Q: What is the target, and where is its site?

A: It is a DUF4158 domain-containing protein from Actinomycetes, possibly just one domain of it. The site spans helices and neighbouring loops.

Q: The target sequence is: MARTIDEDELIEHWSLAGAELTLLAGKRGPTKLACALLLKFHQRHGQFPRGRTDLPDDAVEFVAKVVKVPAADLALYSWEGRTFE

The starting binder, a nanobody, is: EVQLAESGGGLVEPGGSLRLSCAASGRTSSIFQVGWGRQAPGKQRELVATIRIDGTTNYVDSVKGRFTISRDNAKNTVYLQMNSLKPEDTAVYYCNAVYISRDDRMPESWGQGTQVTVSS

This is the structural model for those sequences.
């Protein structure tokens, strides 16, 4: 079945601090959600995800609530050009 | 968008200390993480210490307790205090910044590097 992340792991690794929320405050919709996910993934893994499949569904839902953007908006974000070495 | 300049490298005996500095310029308000990477001869570059805009720090195990990253926001400068240096710490140390560009990409900037040599 689908992956499930423990609630303590979500809080520890996928919460955004006030300063991070302030950094993102001028963004909206798909961009805001995607940038939040990229930022937290990079903090944890030291690299950016290759695309949507690297982001756990539970983390996407959690971060979507935190930034107040519908999780479905992530489908509108273009992952092309996000390569980072 | 963001430019980085390192200083403070040098030659030091085992057990010694060095303090590296990294001055950031450009769109520094867009930075969400600054860090230090190092590259020893024949090895891949590795990030060893990071500090985020909320002040949260992270270290790799090999430097925990010996290295301390800190930030002076007024000067847009990040420091790496390296204590109890070992020969295996010998490397070129690079400053790293991760930021959100004007077109909402999340690029990294790396400095030119500063050599740290730990040797008898």
């Amino acid at each position: 079945m689908a992956r499930t992340i423990d609630e303590d792991e979500l809080i520890e690794h996928w919460s955004l601090a006030g300063a991070e929320l302030t950094l993102l405050a001028g963004k909206r919709g798909p961009t805001k959600l995607a940038c939040a996910l990229l930022l937290k993934f990079h903090q944890r893994h030291g690299q950016f995800p290759r695309g949507r499949t690297d982001l756990p569904d539970d983390a996407v839902e959690f971060v979507a609530k935190v930034v107040k953007v519908p999780a479905a908006d992530l489908a509108l974000y273009s992952w092309e050009g996000r390569t980072f070495e | 968008e963001v430019q980085l300049a390192e200083s403070g490298g040098g030659l030091v005996e085992p057990g010694g200390s060095l303090r590296l500095s990294c001055a950031a310029s450009g769109r520094t308000s867009s930075i969400f993480q600054v860090g230090w990477g190092r590259q020893a001869p024949g090895k891949q570059r590795e990030l060893v210490a990071t500090i985020r805009i909320d002040g949260t720090t992270n270290y790799v195990d090999s430097v925990k307790g010996r290295f301390t990253i800190s930030r002076d926001n007024a000067k847009n400068t990040v420091y790496l205090q390296m204590n109890s240096l070992k020969p295996e710490d010998t490397a070129v140390y690079y400053c790293n910044a991760v930021y959100i560009s004007r077109d909402d990409r999340m690029p990294e900037s790396w400095g030119q590097g500063t050599q740290v040599t730990v040797s008898s």

How should I read the results?

A: All structures and outcomes are computed, and none is confirmed by experiment. Numbering runs sequentially along each chain, without an antibody scheme. Mutations are always in the binder, and each design is compared with the template, the best design so far.

Q: Take N58K+M106V. In CDR2, Asn58 has no steady contact; in CDR3, Met106 rests against target Cys35, Leu38, Leu39 and Phe48.

A: Predicted affinity rises sharply, making this the template. Lys58 hydrogen-bonds to the backbone of target Gln43 and Arg44, while Val106 keeps the hydrophobic patch except Leu39. The lysine's reach probably explains the gain, though neither mutation is isolated.

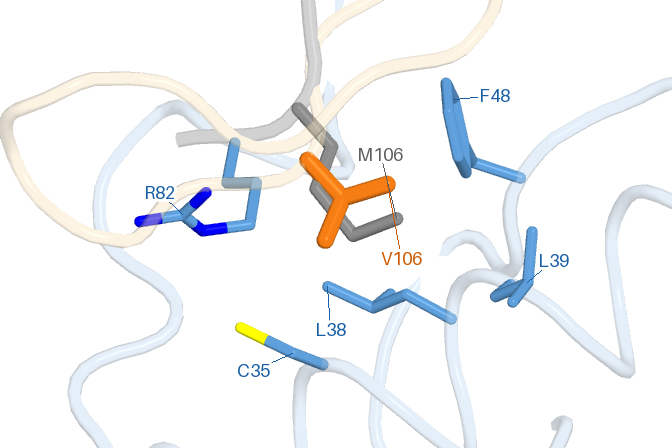
M106V beside target Cys35, Leu38, Leu39 and Phe48, with the old side chain gray, the new one orange and target residues blue. The close-ups each come from a single predicted structure, whose polar contacts are dashed; the text counts only contacts that most of the models share.

Q: What about D104G+R105K in CDR3? Asp104 touches target Thr31 and forms a salt bridge with Lys27; Arg105 grazes target Tyr77, Ser78 and Arg82.

A: Predicted binding is much weaker. Gly104 makes a backbone hydrogen bond to target Tyr77, and Lys105 lies against the like-charged Arg82. Losing the grip on target Lys27 may contribute.

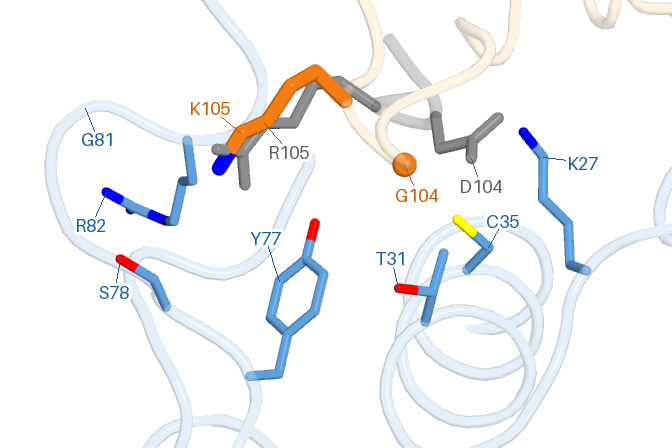
D104G and R105K near target Lys27, Thr31, Tyr77 and Arg82.

Q: And S30G+R105G+V106T? Ser30 in CDR1 brushes target Leu23, Arg105 skims the Tyr77 loop, and Val106 sits on the hydrophobic patch.

A: It is a far poorer predicted binder, with no reliable placement on the target. Glycines may loosen the loops, and threonine brings a hydroxyl to a greasy surface.

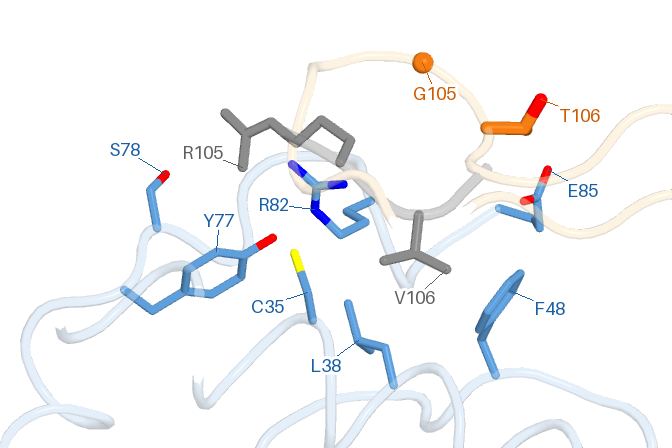
R105G and V106T, overlaid on the template's pose, near target Cys35, Leu38, Phe48 and Arg82.

Q: What does F32A+P107A do? Phe32 in CDR1 contacts target Glu20, Leu23, Leu24 and Leu39; Pro107 in CDR3 grazes target Phe48.

A: Predicted affinity is higher, and both mutations enter the template. Ala32 keeps only target Leu39, and Ala107 still grazes Phe48. Binder Ile100 now reaches target Leu23 and Leu24, so removing the ring may make room, although losing proline could also matter.

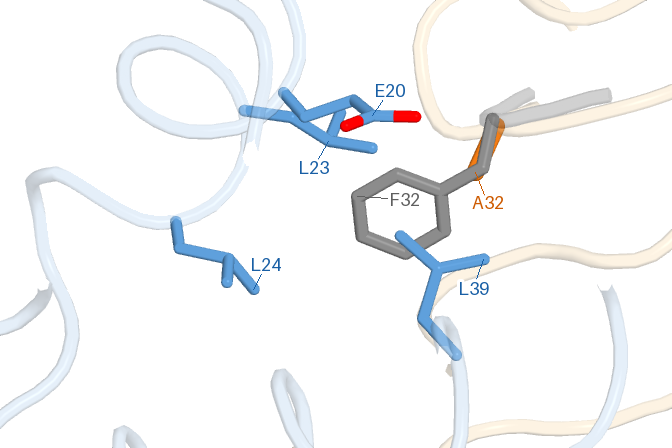
F32A beside target Glu20, Leu23, Leu24 and Leu39.

Q: Consider S29D+D104S. Ser29 in CDR1 brushes target Leu23, and Asp104 has its salt bridge to target Lys27.

A: Predicted affinity hardly moves, so the template stays. Asp29 remains peripheral, and Ser104 hydrogen-bonds to target Lys27, suggesting that a neutral polar group can replace the charge.

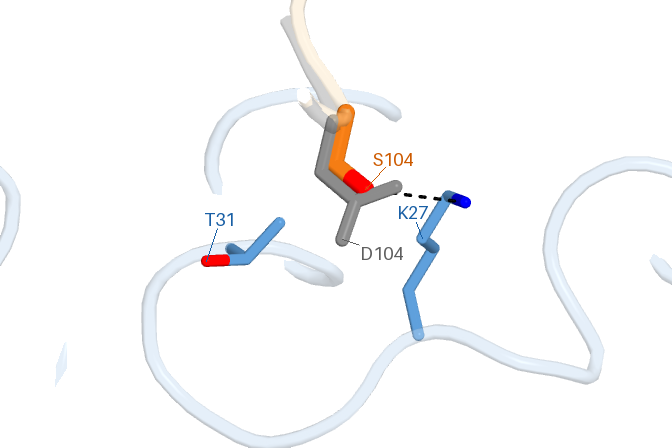
D104S beside target Lys27 and Thr31.

Q: How does R52L+I100Y fare? Arg52 in CDR2 touches target Gln43 near the like-charged Lys40; Ile100 in CDR3 meets target Leu23, Leu24 and Lys27.

A: Predicted affinity falls steeply. Leu52 keeps target Gln43 and Tyr100 adds Cys35, but binder Lys58 loses its hydrogen bonds to the target backbone. The bulky ring may shift the binder.

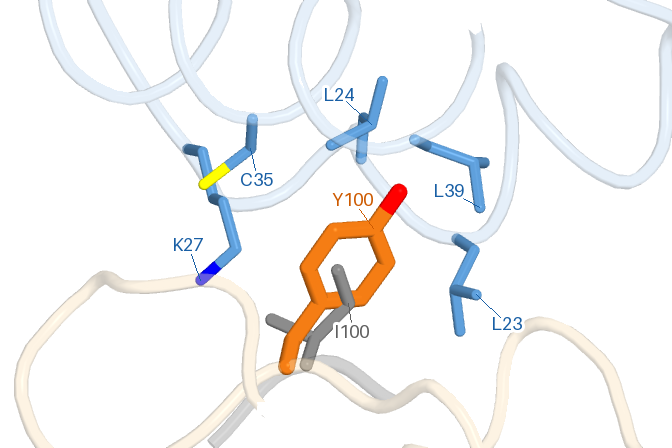
I100Y among target Leu23, Leu24, Lys27 and Cys35.

Q: Take S30I+I53Y+D103E. Ser30 skims target Leu23, Ile53 in CDR2 lies on target Ala19, Glu20 and Leu23, and Asp103 in CDR3 has no steady partner.

A: This is a much poorer predicted binder. Ile30 settles on target Leu23 and Glu103 stays free. Tyr53 loses target Glu20, which now has binder Asp54's like charge nearby. A ring may fit this helix face badly.

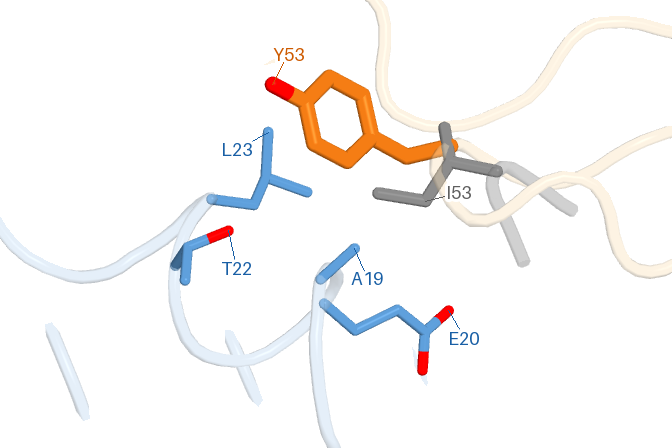
I53Y against target Ala19, Glu20 and Leu23.

Q: What of S30W+V98M? Ser30 is marginal at target Leu23, and Val98 in CDR3 touches target His42.

A: Predicted binding is about the same, and neither is kept. Trp30 leans on target Leu23, and Met98 adds target Leu39, Gln43 and Phe48. These added contacts bring no evident benefit.

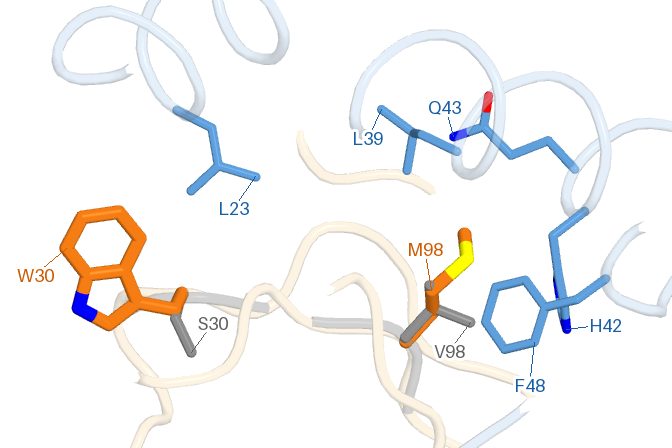
S30W and V98M near target Leu23, Leu39, His42, Gln43 and Phe48.

Q: And D54R+I100W? Asp54 in CDR2 touches target Ala17; Ile100 meets target Leu23, Leu24 and Lys27.

A: Predicted affinity is far lower. Arg54 keeps target Ala17, while Trp100 trades Lys27 for Cys35 and Leu39. As with tyrosine, an aromatic at 100 may be too bulky, though the charge reversal could contribute.

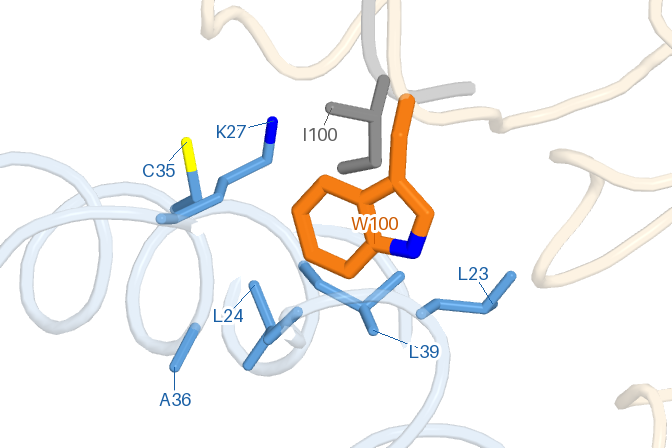
I100W among target Leu23, Leu24, Lys27, Cys35 and Leu39.

Q: Consider D103E+D104S+V106M. Asp103 is free, Asp104 pairs with target Lys27, and Val106 touches target Cys35, Leu38 and Phe48.

A: Predicted binding is stronger, and this becomes the template. Glu103 stays free, and Ser104 hydrogen-bonds to target Lys27. Met106 regains target Leu39, and its backbone hydrogen-bonds to Arg82. Since D104S appeared neutral earlier, methionine's fuller coverage of the patch is the likeliest cause.

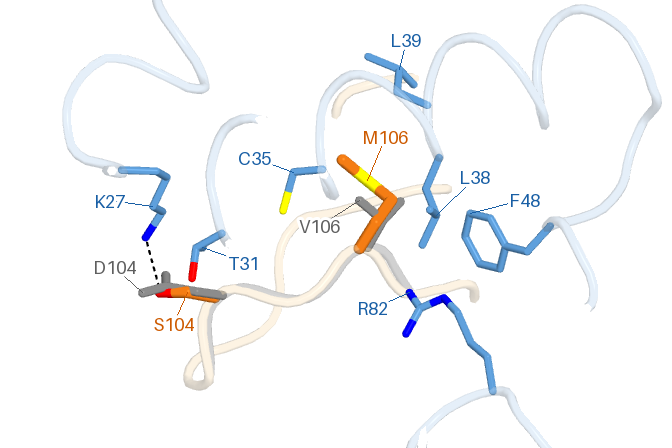
V106M and D104S near target Lys27, Cys35, Leu38, Leu39, Phe48 and Arg82.

Q: What does N96F+M106S do? Asn96, at the base of CDR3, brushes target His42; Met106 covers the hydrophobic patch.

A: Predicted affinity drops greatly, and the binder's position becomes uncertain. Small, polar serine probably leaves the patch unfilled, though Phe96 may also interfere.

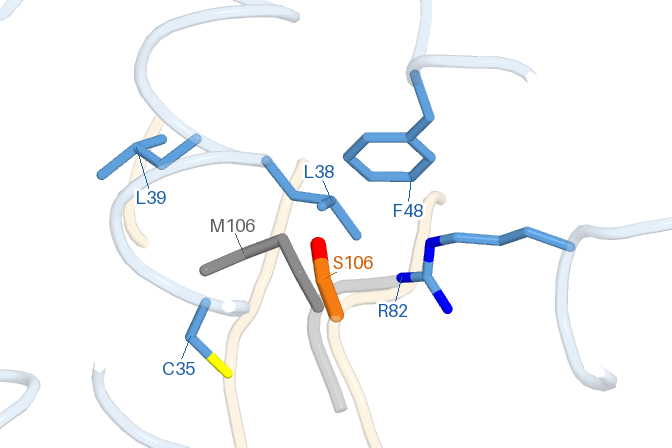
M106S, overlaid on the template's pose, near target Cys35, Leu38, Leu39 and Phe48.

Q: How about Q33Y+S104Y+M106E? Gln33 in CDR1 grazes target His42 and Gln43, Ser104 bonds to target Lys27, and Met106 occupies the patch.

A: Predicted binding is far weaker, without a trustworthy pose. Burying glutamate among hydrophobic residues is probably costly, but the tyrosines may share the blame.

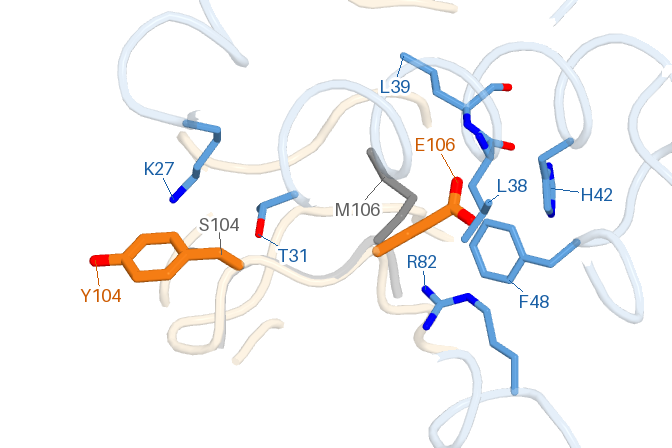
M106E and S104Y, overlaid on the template's pose, near target Lys27, Leu38, Leu39 and Phe48.

Q: Take I53H+R105Y. Ile53 lies on target Ala19, Glu20 and Leu23. Arg105 now hydrogen-bonds to target Tyr77 and the Ser78 backbone, touching Gly81 near the like-charged Arg82.

A: The result is a far poorer predicted binder. His53 retains only target Ala19, and Tyr105 rests on target Tyr77 and Arg82 without the hydrogen bonds. Either loss could explain it.

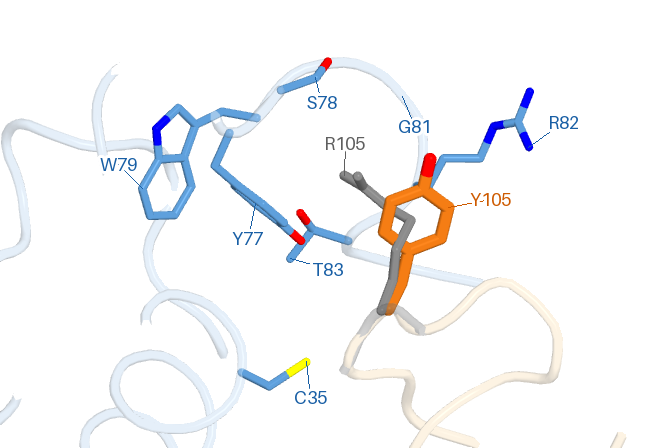
R105Y beside target Tyr77, Ser78, Gly81 and Arg82.

Q: And Q33I+E108G? Gln33 skims target His42 and Gln43; Glu108 in CDR3 hydrogen-bonds to target His42 and touches Phe48.

A: Predicted affinity falls a long way. Ile33 gains target Leu39 and sits against Gln43, but Gly108 only grazes target Phe48 and Glu85. The lost histidine bond is a plausible cause.

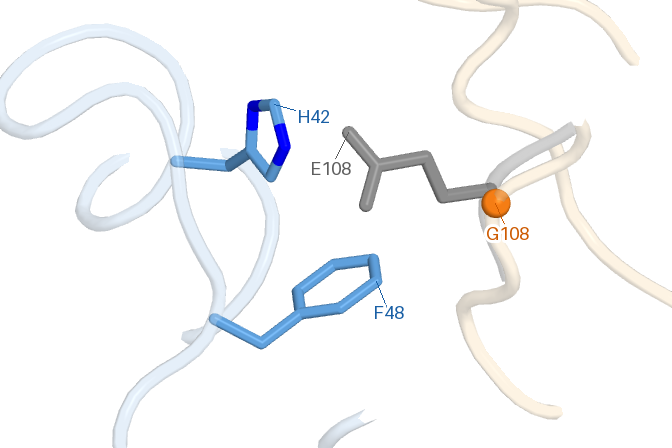
E108G beside target His42 and Phe48.

Q: What about S29T+A32Y+A107W? Ser29 brushes target Leu23, Ala32 touches Leu39, and Ala107 grazes Phe48.

A: Predicted binding is much weaker, and no dependable pose emerges. The large rings may crowd the interface, consistent with the earlier gain when Phe32 became alanine.

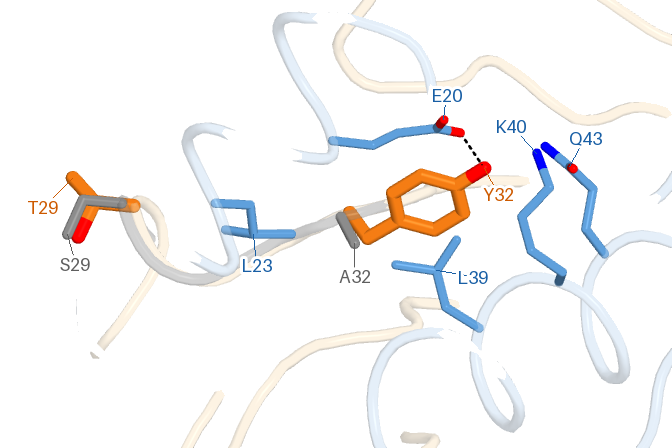
A32Y and S29T near target Glu20, Leu23, Leu39 and Gln43.

Q: Consider S29D+N96H+I100L. Ser29 and Asn96 lightly touch target Leu23 and His42 respectively, and Ile100 rests on target Leu23.

A: Predicted affinity is essentially unchanged, leaving the template in place. Asp29 and His96 stay marginal, and Leu100 shifts to target Lys27 and Cys35. A similarly sized aliphatic residue seems acceptable here.

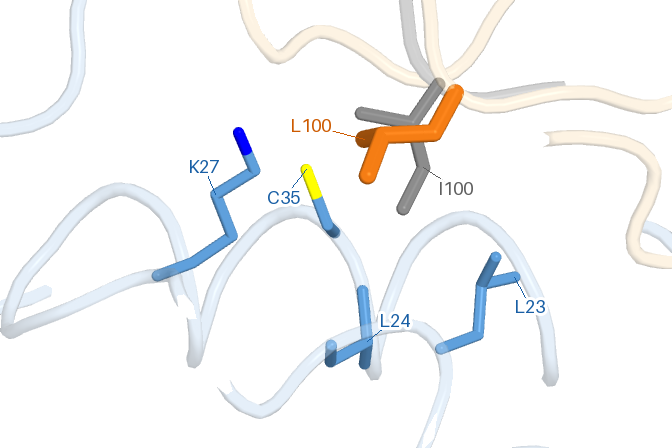
I100L among target Leu23, Leu24, Lys27 and Cys35.

Q: How does I53L+A107L fare? Ile53 meets target Ala19, Glu20 and Leu23; Ala107 skims target Phe48.

A: It is a comparable predicted binder and is not adopted. Leu53 preserves those contacts, and Leu107 only brushes target Phe48, Thr83 and Glu85. Leucine apparently fits the helix as isoleucine does.

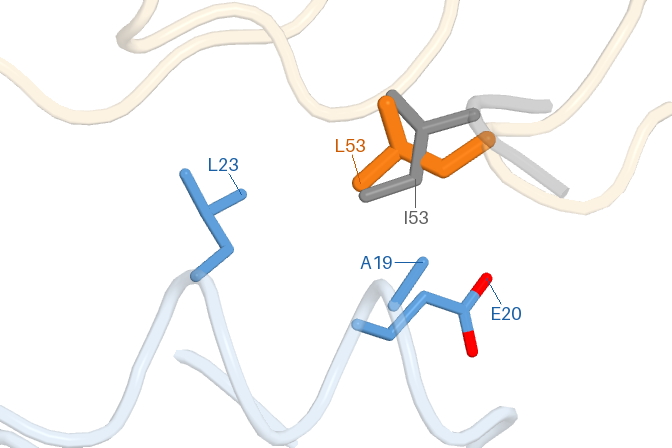
I53L against target Ala19, Glu20 and Leu23.

Q: And R52N+I53W+S104E? Arg52 touches target Gln43, Ile53 lies on the Ala19 helix, and Ser104 bonds to target Lys27.

A: Predicted affinity is much lower. Asn52 merely grazes target Gln43, Trp53 Ala19, and Glu104 Lys27, Thr31 and Cys35. Glutamate forms no salt bridge despite its charge, perhaps because tryptophan displaces the binder.

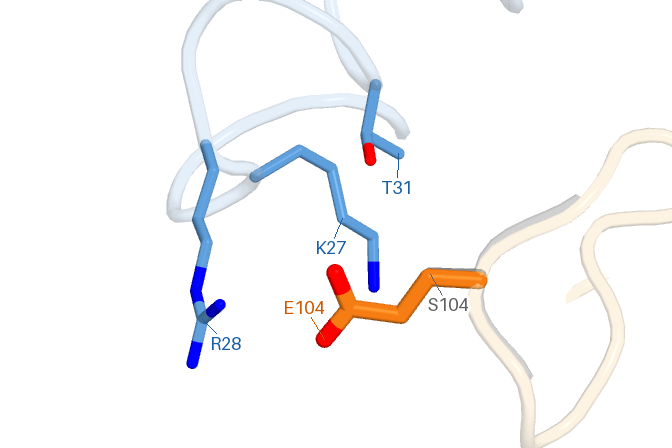
S104E near target Lys27, Arg28 and Thr31.

Q: Which design is best overall?

A: The template carrying F32A+N58K+D103E+D104S+P107A, with Met106 restored. It is a far better predicted binder than the start, with a confidently modelled interface.

Its sequence is: EVQLAESGGGLVEPGGSLRLSCAASGRTSSIAQVGWGRQAPGKQRELVATIRIDGTTKYVDSVKGRFTISRDNAKNTVYLQMNSLKPEDTAVYYCNAVYISRESRMAESWGQGTQVTVSS

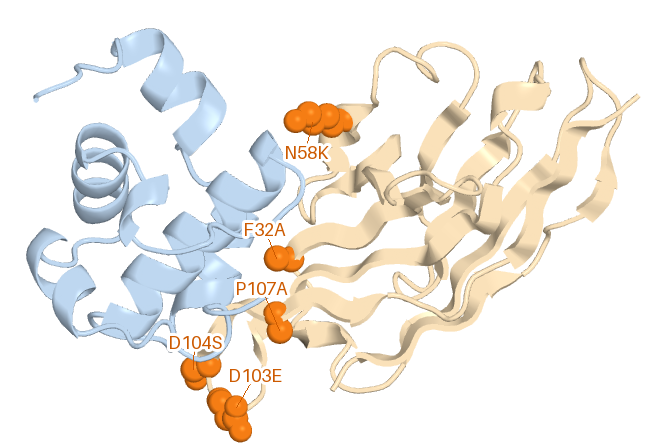
The final complex, with the target pale blue, the binder pale orange and side chains that differ from the start as orange spheres.

Q: What does this target want from a binder?

A: The predictions favor a hydrophobic residue at binder position 106, preferably methionine, over target Cys35, Leu38, Leu39 and Phe48. They also favor isoleucine or leucine at 53 and 100 along the target's Ala19 to Lys27 stretch, and a small residue at 32.

Around that core, they favor hydrogen bonds: binder Lys58 to the backbone of target Gln43 and Arg44, serine or aspartate at 104 to target Lys27, binder Arg105 to target Tyr77 and Ser78, and binder Glu108 to target His42.

They disfavor rings at binder positions 32, 53 and 100, polar or charged residues at 106, and loss of those hydrogen bonds. Because every design combines mutations, each preference remains an inference.